User: What is the target, and where does the antibody meet it?

Target sequence: MPEICPKCGLPKEICACDILDKEEVRKIKVYATKKRFRKLVTIIEGLDGERLEQTAKELKQKLACGGTVKDGVIILQGNHTQKMKAMLKAQNYPEESITVIYGLN

Starting antibody Fv: VH: QVQLVQSGAEVKKPGASVKVSCKASGYTSSDIAIHWVRQAPGQGLEWMGYILEEFDIIKYNEKFRGKATMTSDTSASTAYMELSSLRSDDTAVYYCARKTNYTTALAYWGQGTTVTVSS VL: DIVMTQSPSTLSASVGDRVTITCKASQDISSFLAWYQQKPGKAPKLLISDANKLQSGVPSRFSGSGSGTEFTLTISSLQPDDFATYFCQQSYSKPLTFGQGTKLEIK

The two are predicted to dock like this:
């Protein structure tokens, strides 16, 4: 069987994920924090500005939550840290670039 | 391009309070978290907290809870930090700072506000 | 709180020297480490974010490396403009914390 890239699903001989990962050396940080009055939000930092709005739109839609984008940061209502690594991977962010900090930060 | 311009130096007596301002240009302050960092004379840097008031997010370093109060005025694109019950060891330079769109580090800094507390 | 420890505290060097400053974190901070330069009377200036990402406008003689708990700032060939105090800072978790600083002096 030909080897298949687990990130993009293409055969490894034509996959560019390793090259793209090296060129896109951004670290994505995900954590939850409290707003005033004890409500929770999930913060996603370090995203590329070109993809930022589309990523936020898809996350809000799939999580059925409110949120916004401010200055390179996605802010989502609620604590979504448990699902976030999988959801960002599904949007083709490399797993090794994603750090989720569990617990309130 | 984001620029942060802080209010001028202050000299205060013990027991007084002071309010330092940080005016942002290029973005409104309501859209950008503003961090506060202090530096005592001859010493290192201490993170005091940050505010993004439009989203009701304020986070204090617990060391400064009760000493510092961070607020903002979105219509003026200005963040504030008030220090209460001043003591001589509150003498320091106070900086406001913010991140860029693409980094988790503090890329933009105000010029600093020197607060001197002396009897 | 995550304690950031820099070494050395003071470093004397000459123009043209290669210098290395280290920063150790009290726990794993992944790559969420920044380096700042500060000159007397001035605000800190960001040099490197995310352990090894050179900030726009910073000379290429500056480089950073490391992950986890140990990090290094290297200046490959010192220039007169590089004599300053250098701070590392973790951005992994709040409260954000800085190293105590390394003063780089002319020999």
């Amino acid at each position: 069987m030909p080897e298949i890239c687990p990130k993009c699903g293409l055969p490894k001989e034509i996959c560019a994920c390793d090259i793209l990962d090296k060129e896109e050396v951004r670290k994505i940080k995900v954590y939850a924090t409290k707003k005033r009055f004890r409500k929770l939000v999930t913060i996603i930092e370090g995203l590329d500005g070109e993809r930022l709005e589309q990523t936020a739109k898809e996350l809000k839609q799939k999580l059925a939550c409110g949120g916004t984008v401010k200055d390179g940061v996605i802010i989502l209502q609620g604590n979504h840290t448990q699902k976030m690594k999988a959801m960002l991977k599904a949007q083709n962010y490399p797993e090794e670039s994603i750090t989720v900090i569990y617990g309130l930060n | 391009q984001v620029q942060l311009v802080q209010s001028g130096a202050e000299v205060k007596k013990p027991g007084a309070s002071v309010k330092v301002s940080c005016k942002a240009s290029g973005y409104t302050s309501s859209d950008i978290a503003i961090h506060w960092v202090r530096q005592a004379p001859g010493q290192g840097l201490e993170w005091m907290g940050y505010i993004l008031e439009e989203f009701d997010i304020i986070k204090y370093n617990e060391k400064f809870r009760g000493k510092a109060t961070m607020t903002s005025d979105t219509s003026a694109s200005t963040a504030y930090m008030e220090l209460s019950s001043l003591r001589s060891d509150d003498t320091a330079v106070y900086y406001c700072a913010r991140k860029t769109n693409y980094t988790t580090a503090l890329a933009y800094w105000g010029q600093g506000t020197t607060v001197t507390v002396s009897s | 709180d995550i304690v950031m420890t820099q070494s050395p505290s003071t470093l004397s060097a000459s123009v043209g020297d290669r210098v290395t400053i280290t920063c150790k974190a009290s726990q794993d901070i992944s790559s969420f480490l920044a380096w700042y330069q500060q000159k007397p009377g001035k605000a800190p200036k960001l040099l490197i974010s995310d352990a090894n990402k050179l900030q726009s406008g910073v000379p290429s003689r500056f480089s950073g490396s490391g992950s986890g708990t140990e990090f290094t700032l290297t200046i490959s060939s010192l220039q007169p403009d590089d004599f300053a105090t250098y701070f590392c800072q973790q951005s992994y978790s709040k409260p954000l914390t800085f190293g105590q600083g390394t003063k780089l002096e002319i020999k």

Model: The target is an archaeal homolog of the protein translation factor SUI1. The site spans strands and loops, mixing basic target residues such as Lys29, Arg36 and Lys70 with acidic Glu45 and Asp71. Numbering runs sequentially along each chain, without an antibody scheme. All structures and outcomes here come from comparing computed interfaces, and none is measured.

User: What does light D50Q/Y92W do?

Model: It ranks lower than the start, which remains the incumbent. Light Asp50 grazes target Lys27, while light Tyr92 rests on target Ile101 and hydrogen-bonds through its backbone to target Lys29. The variant has no reliable pose, and neither mutation can be singled out.

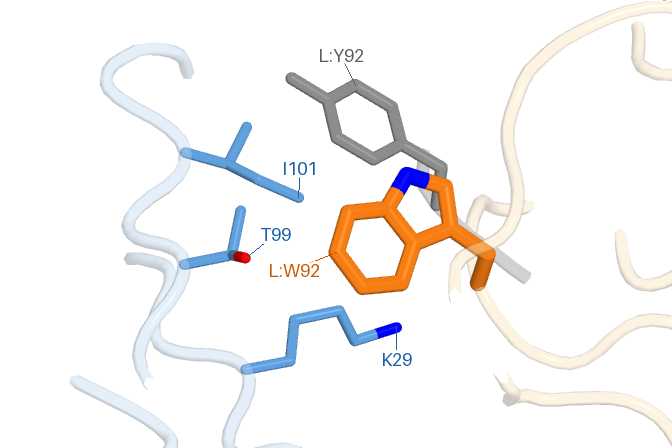
Light Y92W beside target Lys29, Thr99 and Ile101, with the old side chain gray, the new one orange and target residues blue. Dashes in these pictures mark polar contacts in a single prediction; only those that persist from model to model count as bonds in the text.

User: And heavy I58N/light D50N?

Model: This pair is predicted to diminish binding. Heavy Ile58 lies against target Arg36, and light Asp50 offers a negative charge near target Lys27. Asparagines may sacrifice both nonpolar contact and attraction, though the new placement is uncertain.

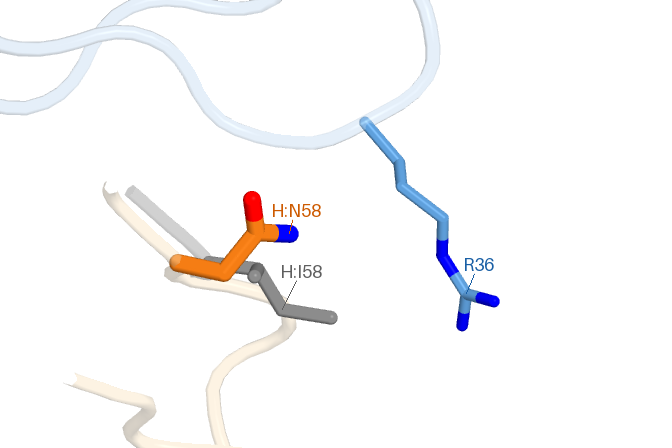
Heavy I58N beside target Arg36.

User: How about heavy D56E/Y102N with light K94L?

Model: It comes out behind. In the incumbent, heavy Asp56 holds target Arg36 by a salt bridge and a backbone hydrogen bond. Heavy Tyr102 covers target Arg26, Asp48 and Gly49, and light Lys94 hydrogen-bonds to target Tyr31 and Asn105. Without a dependable new pose, the costly change is unclear.

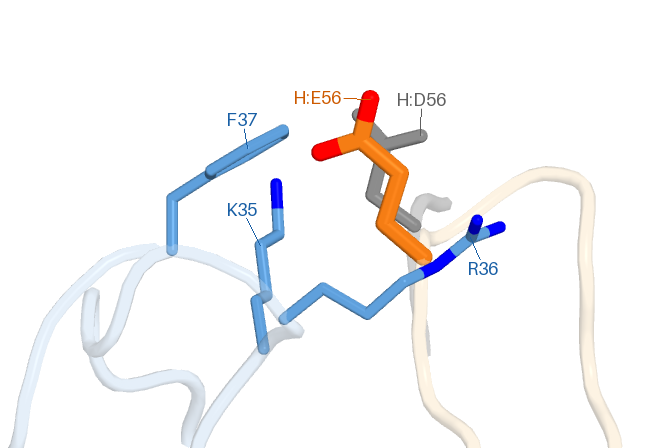
Heavy D56E near target Lys35, Arg36 and Phe37.

User: What happens with heavy F55L/light S93N?

Model: It ranks about level, so the incumbent stays. The smaller heavy Leu55 still meets target Lys70 and Ile75 but loses Thr68. Light Asn93 and the light Tyr92 backbone gain hydrogen bonds to target Asn105, while light Lys94 loses its bond to target Tyr31. These changes may cancel.

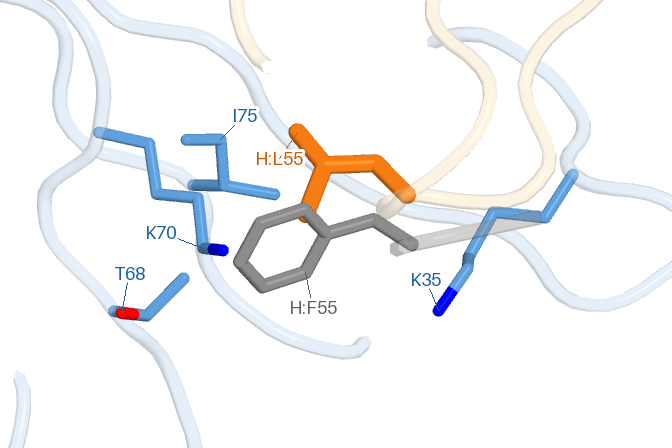
Heavy F55L among target Lys35, Thr68, Lys70 and Ile75.

User: What about heavy Y102E with light K53S/K94L?

Model: This trial ranks far lower. It removes the heavy Tyr102 ring, the light Lys53 side chain that bonds to target Val25's backbone, and the light Lys94 amine. Glutamate might also repel target Asp48, but the variant cannot be placed reliably.

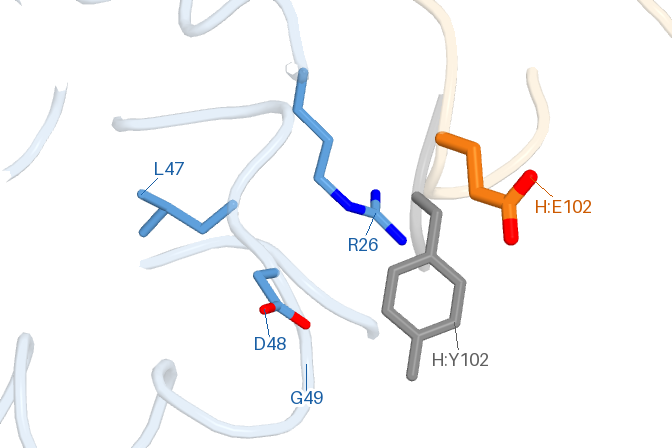
Heavy Y102E near target Arg26, Asp48 and Gly49.

User: And heavy I32R alone?

Model: Binding is predicted to diminish. Heavy Ile32 sits against target Asp71. Arginine would seem to suit that acid, but no trustworthy pose emerges, so the contacts leave the result unexplained.

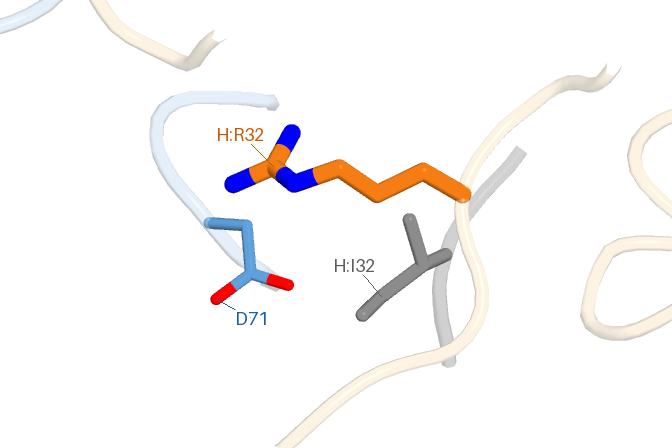
Heavy I32R beside target Asp71.

User: What does light S91I do?

Model: It ranks higher and becomes the incumbent. Serine and isoleucine make the same backbone hydrogen bond to target Lys29. Elsewhere, light Lys94 no longer sits close to that lysine, and heavy Lys99 loses its salt bridge to target Glu45. Reduced repulsion between lysines may help, but no new side-chain contact with the target explains the gain.

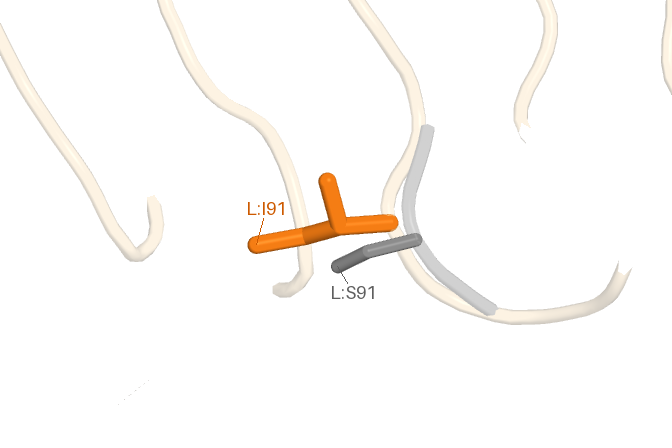
Light S91I, with no target residue close enough to draw.

User: How does heavy A33Y fare?

Model: The ranking is essentially unchanged, and alanine stays. Heavy Ala33 only brushes target Asp71. Tyrosine also reaches target Tyr31 and Val73, but just as lightly, so its bulk seems to add little.

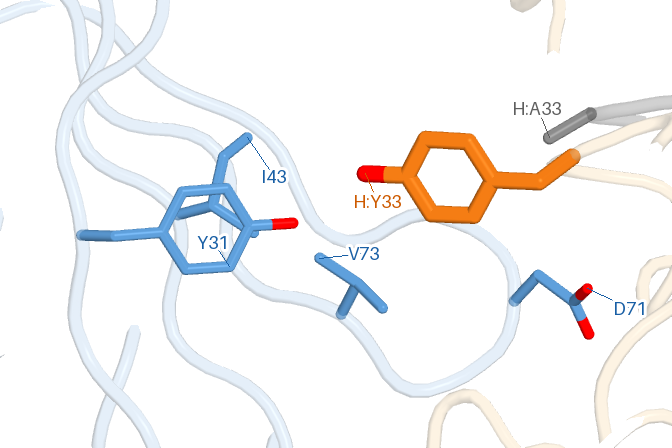
Heavy A33Y near target Tyr31, Asp71 and Val73.

User: And light F32V?

Model: It comes out far behind. Light Phe32 lies across target Lys27, Lys29 and Thr99. A flat ring suits the hydrocarbon stems of lysines, and valine probably cannot span them, although its pose is unresolved.

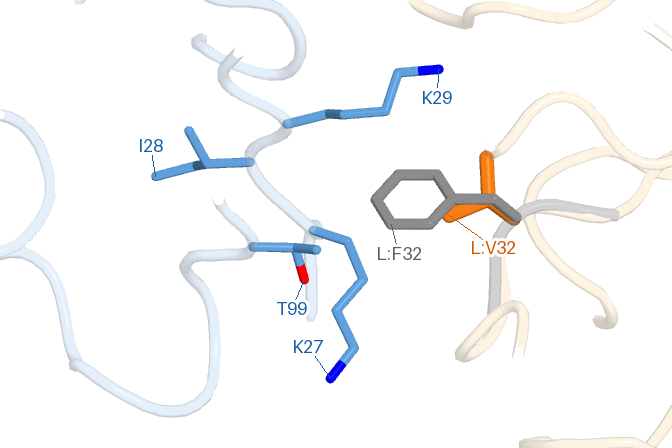
Light F32V laid onto the earlier design's pose, near target Lys27, Lys29 and Thr99.

User: What about heavy F55Y/light F32Y?

Model: This is predicted to diminish binding sharply. Each ring gains a hydroxyl, heavy 55 near target Thr68, Lys70 and Ile75, and light 32 near target Lys27 and Lys29. One may be hard to accommodate, but there is no dependable structure to say which.

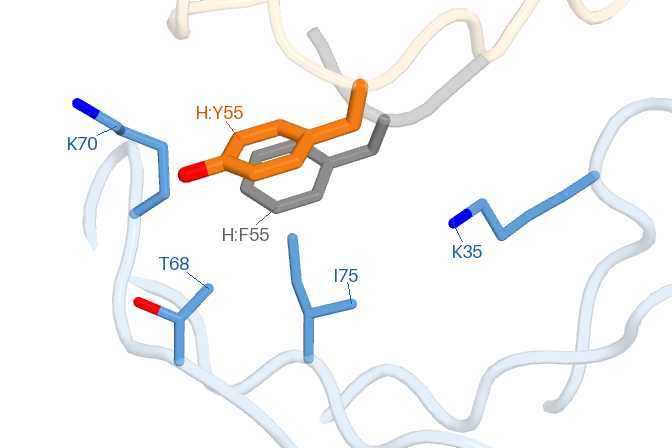
Heavy F55Y laid onto the earlier design's pose, near target Thr68, Lys70 and Ile75.

User: And light F32L?

Model: It ranks far lower, with no convincing placement. Leucine, like valine, keeps the position hydrophobic, which suggests that the patch around target Lys27, Lys29 and Thr99 needs phenylalanine's particular shape.

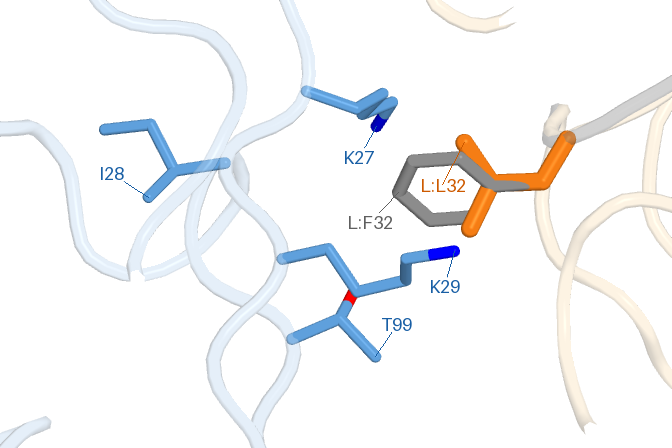
Light F32L laid onto the earlier design's pose, near target Lys27, Lys29 and Thr99.

User: What happens with heavy R98S/light Y92W?

Model: The pair comes out far behind. Serine cannot keep heavy Arg98's salt bridge to target Asp71, and tryptophan enlarges the light-chain ring resting on target Thr99 and Ile101. The new pose is uncertain. Both trials containing Y92W rank lower, but neither isolates it.

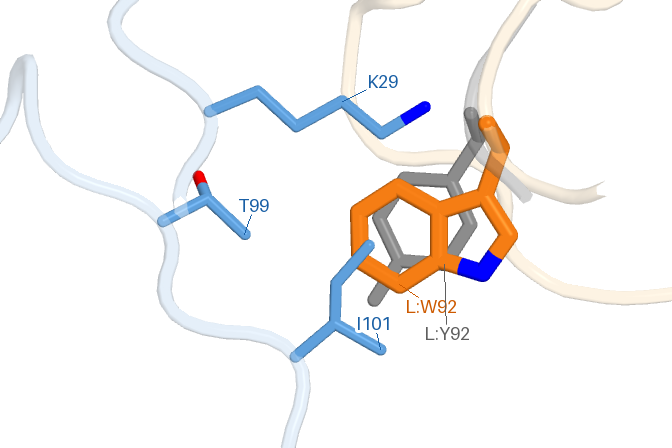
Light Y92W beside target Lys29, Thr99 and Ile101.

User: How about heavy I32R/T104S with light L96Y?

Model: This is predicted to boost binding, and all three mutations carry forward. Heavy Arg32 keeps the contact with target Asp71, and heavy Ser104 the hydrogen bond to target Glu45. Light Tyr96 hydrogen-bonds to target Lys29, where leucine has no steady contact. Heavy Ala33 and Lys99 also gain contacts with target Asp71, and heavy Tyr102 a backbone bond to target Gly46. Since I32R alone ranks lower in an earlier background, its partners or its context probably matter.

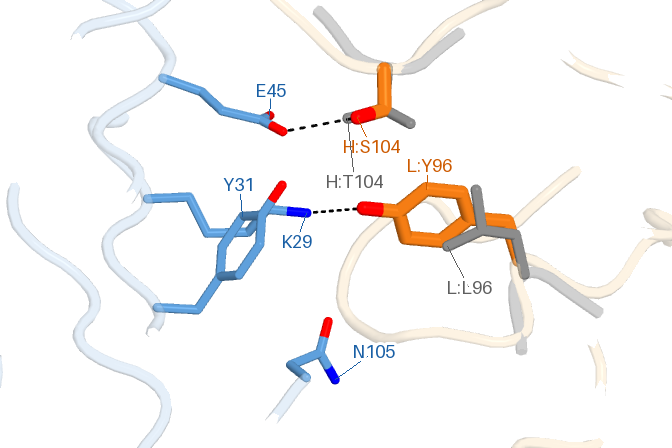
Heavy T104S/light L96Y near target Lys29, Tyr31, Glu45 and Asn105.

User: And heavy Y102W with light F32L/K94R?

Model: It ranks far lower. The mutations alter heavy Tyr102 on target Arg26 and Asp48, light Phe32 on the target lysines, and light Lys94 at target Tyr31 and Asn105, leaving no reliable pose. Given its earlier result, F32L could account for the drop by itself.

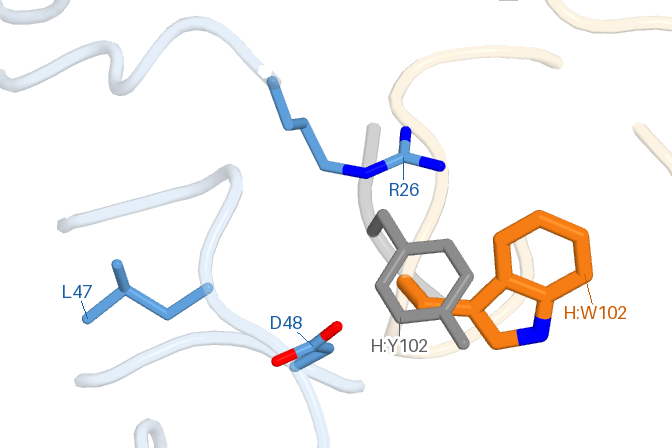
Heavy Y102W laid onto the earlier design's pose, near target Arg26, Leu47 and Asp48.

User: What does heavy R32N/N101D do?

Model: It comes out behind. Heavy Asn32 still contacts target Asp71, but without arginine's charge. Heavy Asn101 skims target Gly72, and aspartate there also approaches target Asp71. A more negative surface plausibly suits this acidic loop less well.

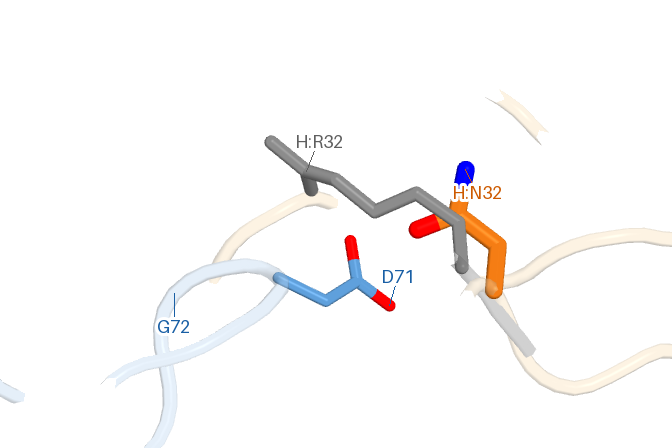
Heavy R32N beside target Asp71 and Gly72.

User: What about heavy F55E/K99R?

Model: It comes out far ahead and becomes the incumbent. Heavy Glu55 gives up phenylalanine's contact with target Thr68 but still lies against target Lys70 and Ile75, adding salt bridges to target Lys35 and Lys70 and a backbone bond to the former. Heavy Arg99 keeps lysine's contacts with target Asp71 and forms a salt bridge to target Glu45. Heavy Lys59 also gains hydrogen bonds to target Thr33 and Lys34. Better charge matching is the likely reason, though neither mutation is tested alone.

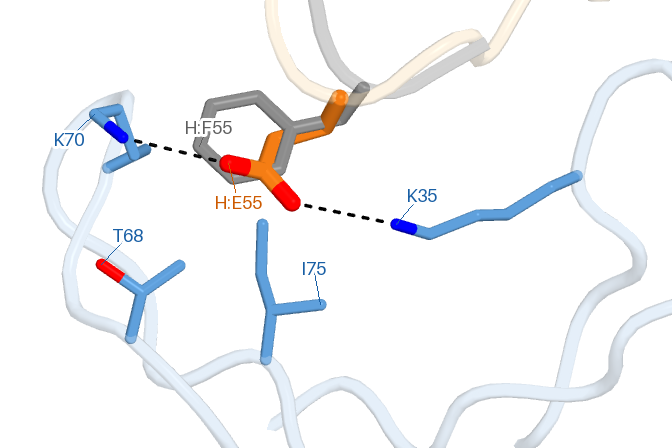
Heavy F55E among target Lys35, Thr68, Lys70 and Ile75.

User: And heavy D31T/R99I?

Model: Predicted binding diminishes greatly. Neither new residue touches the target steadily, so heavy 31 loses target Lys70, and heavy 99 loses target Glu45 and Asp71. Heavy Ala33 and Leu52 lose contacts with that aspartate too. A short, uncharged isoleucine presumably cannot link the two acids.

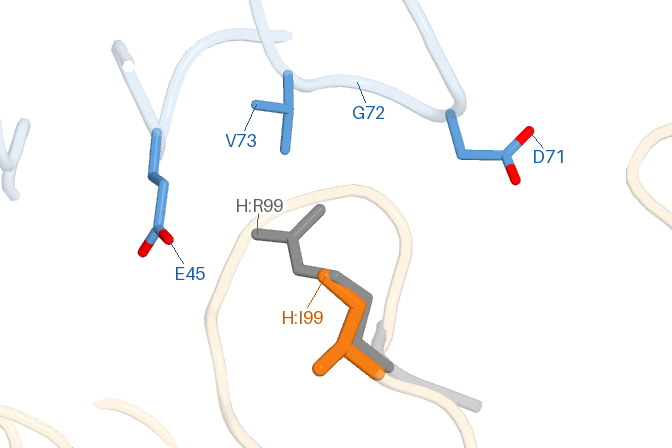
Heavy R99I near target Glu45, Asp71, Gly72 and Val73.

User: How does heavy D31G fare?

Model: It ranks about the same, so the incumbent stays. Glycine trades aspartate's contact with target Lys70 for a backbone hydrogen bond to target Asp71, while heavy Lys59 loses its bonds to target Thr33 and Lys34. This tolerance hints that R99I drives the previous loss, though threonine need not behave like glycine.

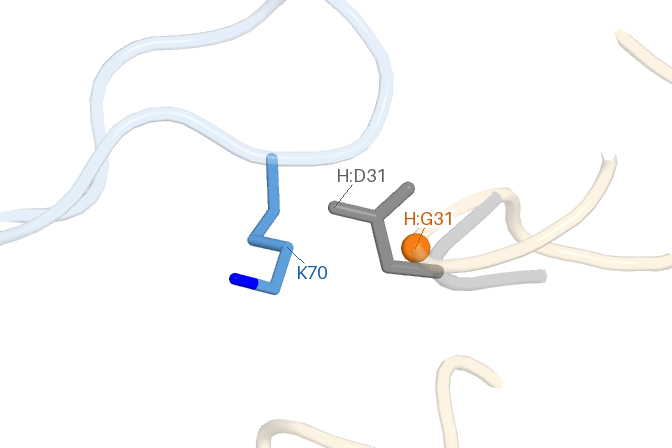
Heavy D31G beside target Lys70.

User: Which design is best overall?

Model: The one carrying heavy I32R/F55E/K99R/T104S and light S91I/L96Y. It ranks far higher than the start, and its interface is confidently predicted.

Its sequence: VH: QVQLVQSGAEVKKPGASVKVSCKASGYTSSDRAIHWVRQAPGQGLEWMGYILEEEDIIKYNEKFRGKATMTSDTSASTAYMELSSLRSDDTAVYYCARRTNYTSALAYWGQGTTVTVSS VL: DIVMTQSPSTLSASVGDRVTITCKASQDISSFLAWYQQKPGKAPKLLISDANKLQSGVPSRFSGSGSGTEFTLTISSLQPDDFATYFCQQIYSKPYTFGQGTKLEIK

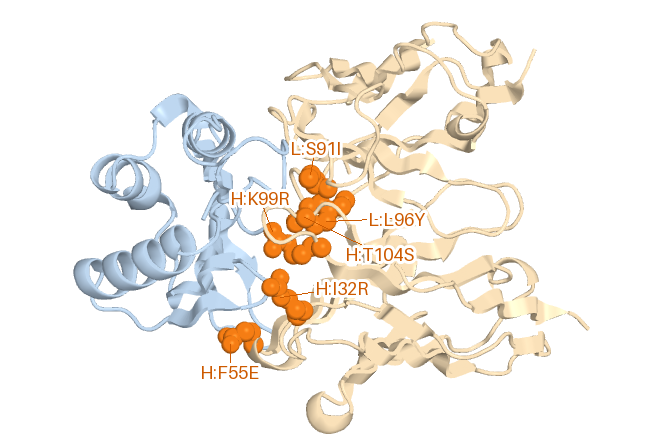
The whole final complex, with the target pale blue, the binder pale orange and side chains that differ from the start as orange spheres.

User: What does this target want from a binder?

Model: The predictions favor charges matched patch by patch: acids at heavy 55 and 56 facing target Lys35, Lys70 and Arg36, and arginine at heavy 99 between target Glu45 and Asp71. A small hydroxyl side chain at heavy 104 also bonds to target Glu45.

Single mutations support phenylalanine at light 32, across target Lys27, Lys29 and Thr99, and isoleucine over serine at light 91. The favored design also keeps tyrosines at heavy 102 and light 92 for packing, and lysine at light 94 for hydrogen bonding. Evidence for those, as for the charge pairs, comes from combined mutations.

The predictions argue most directly against valine or leucine at light 32. More tentatively, they favor avoiding tryptophan at light 92, and any combination that strips positive charge from around target Asp71.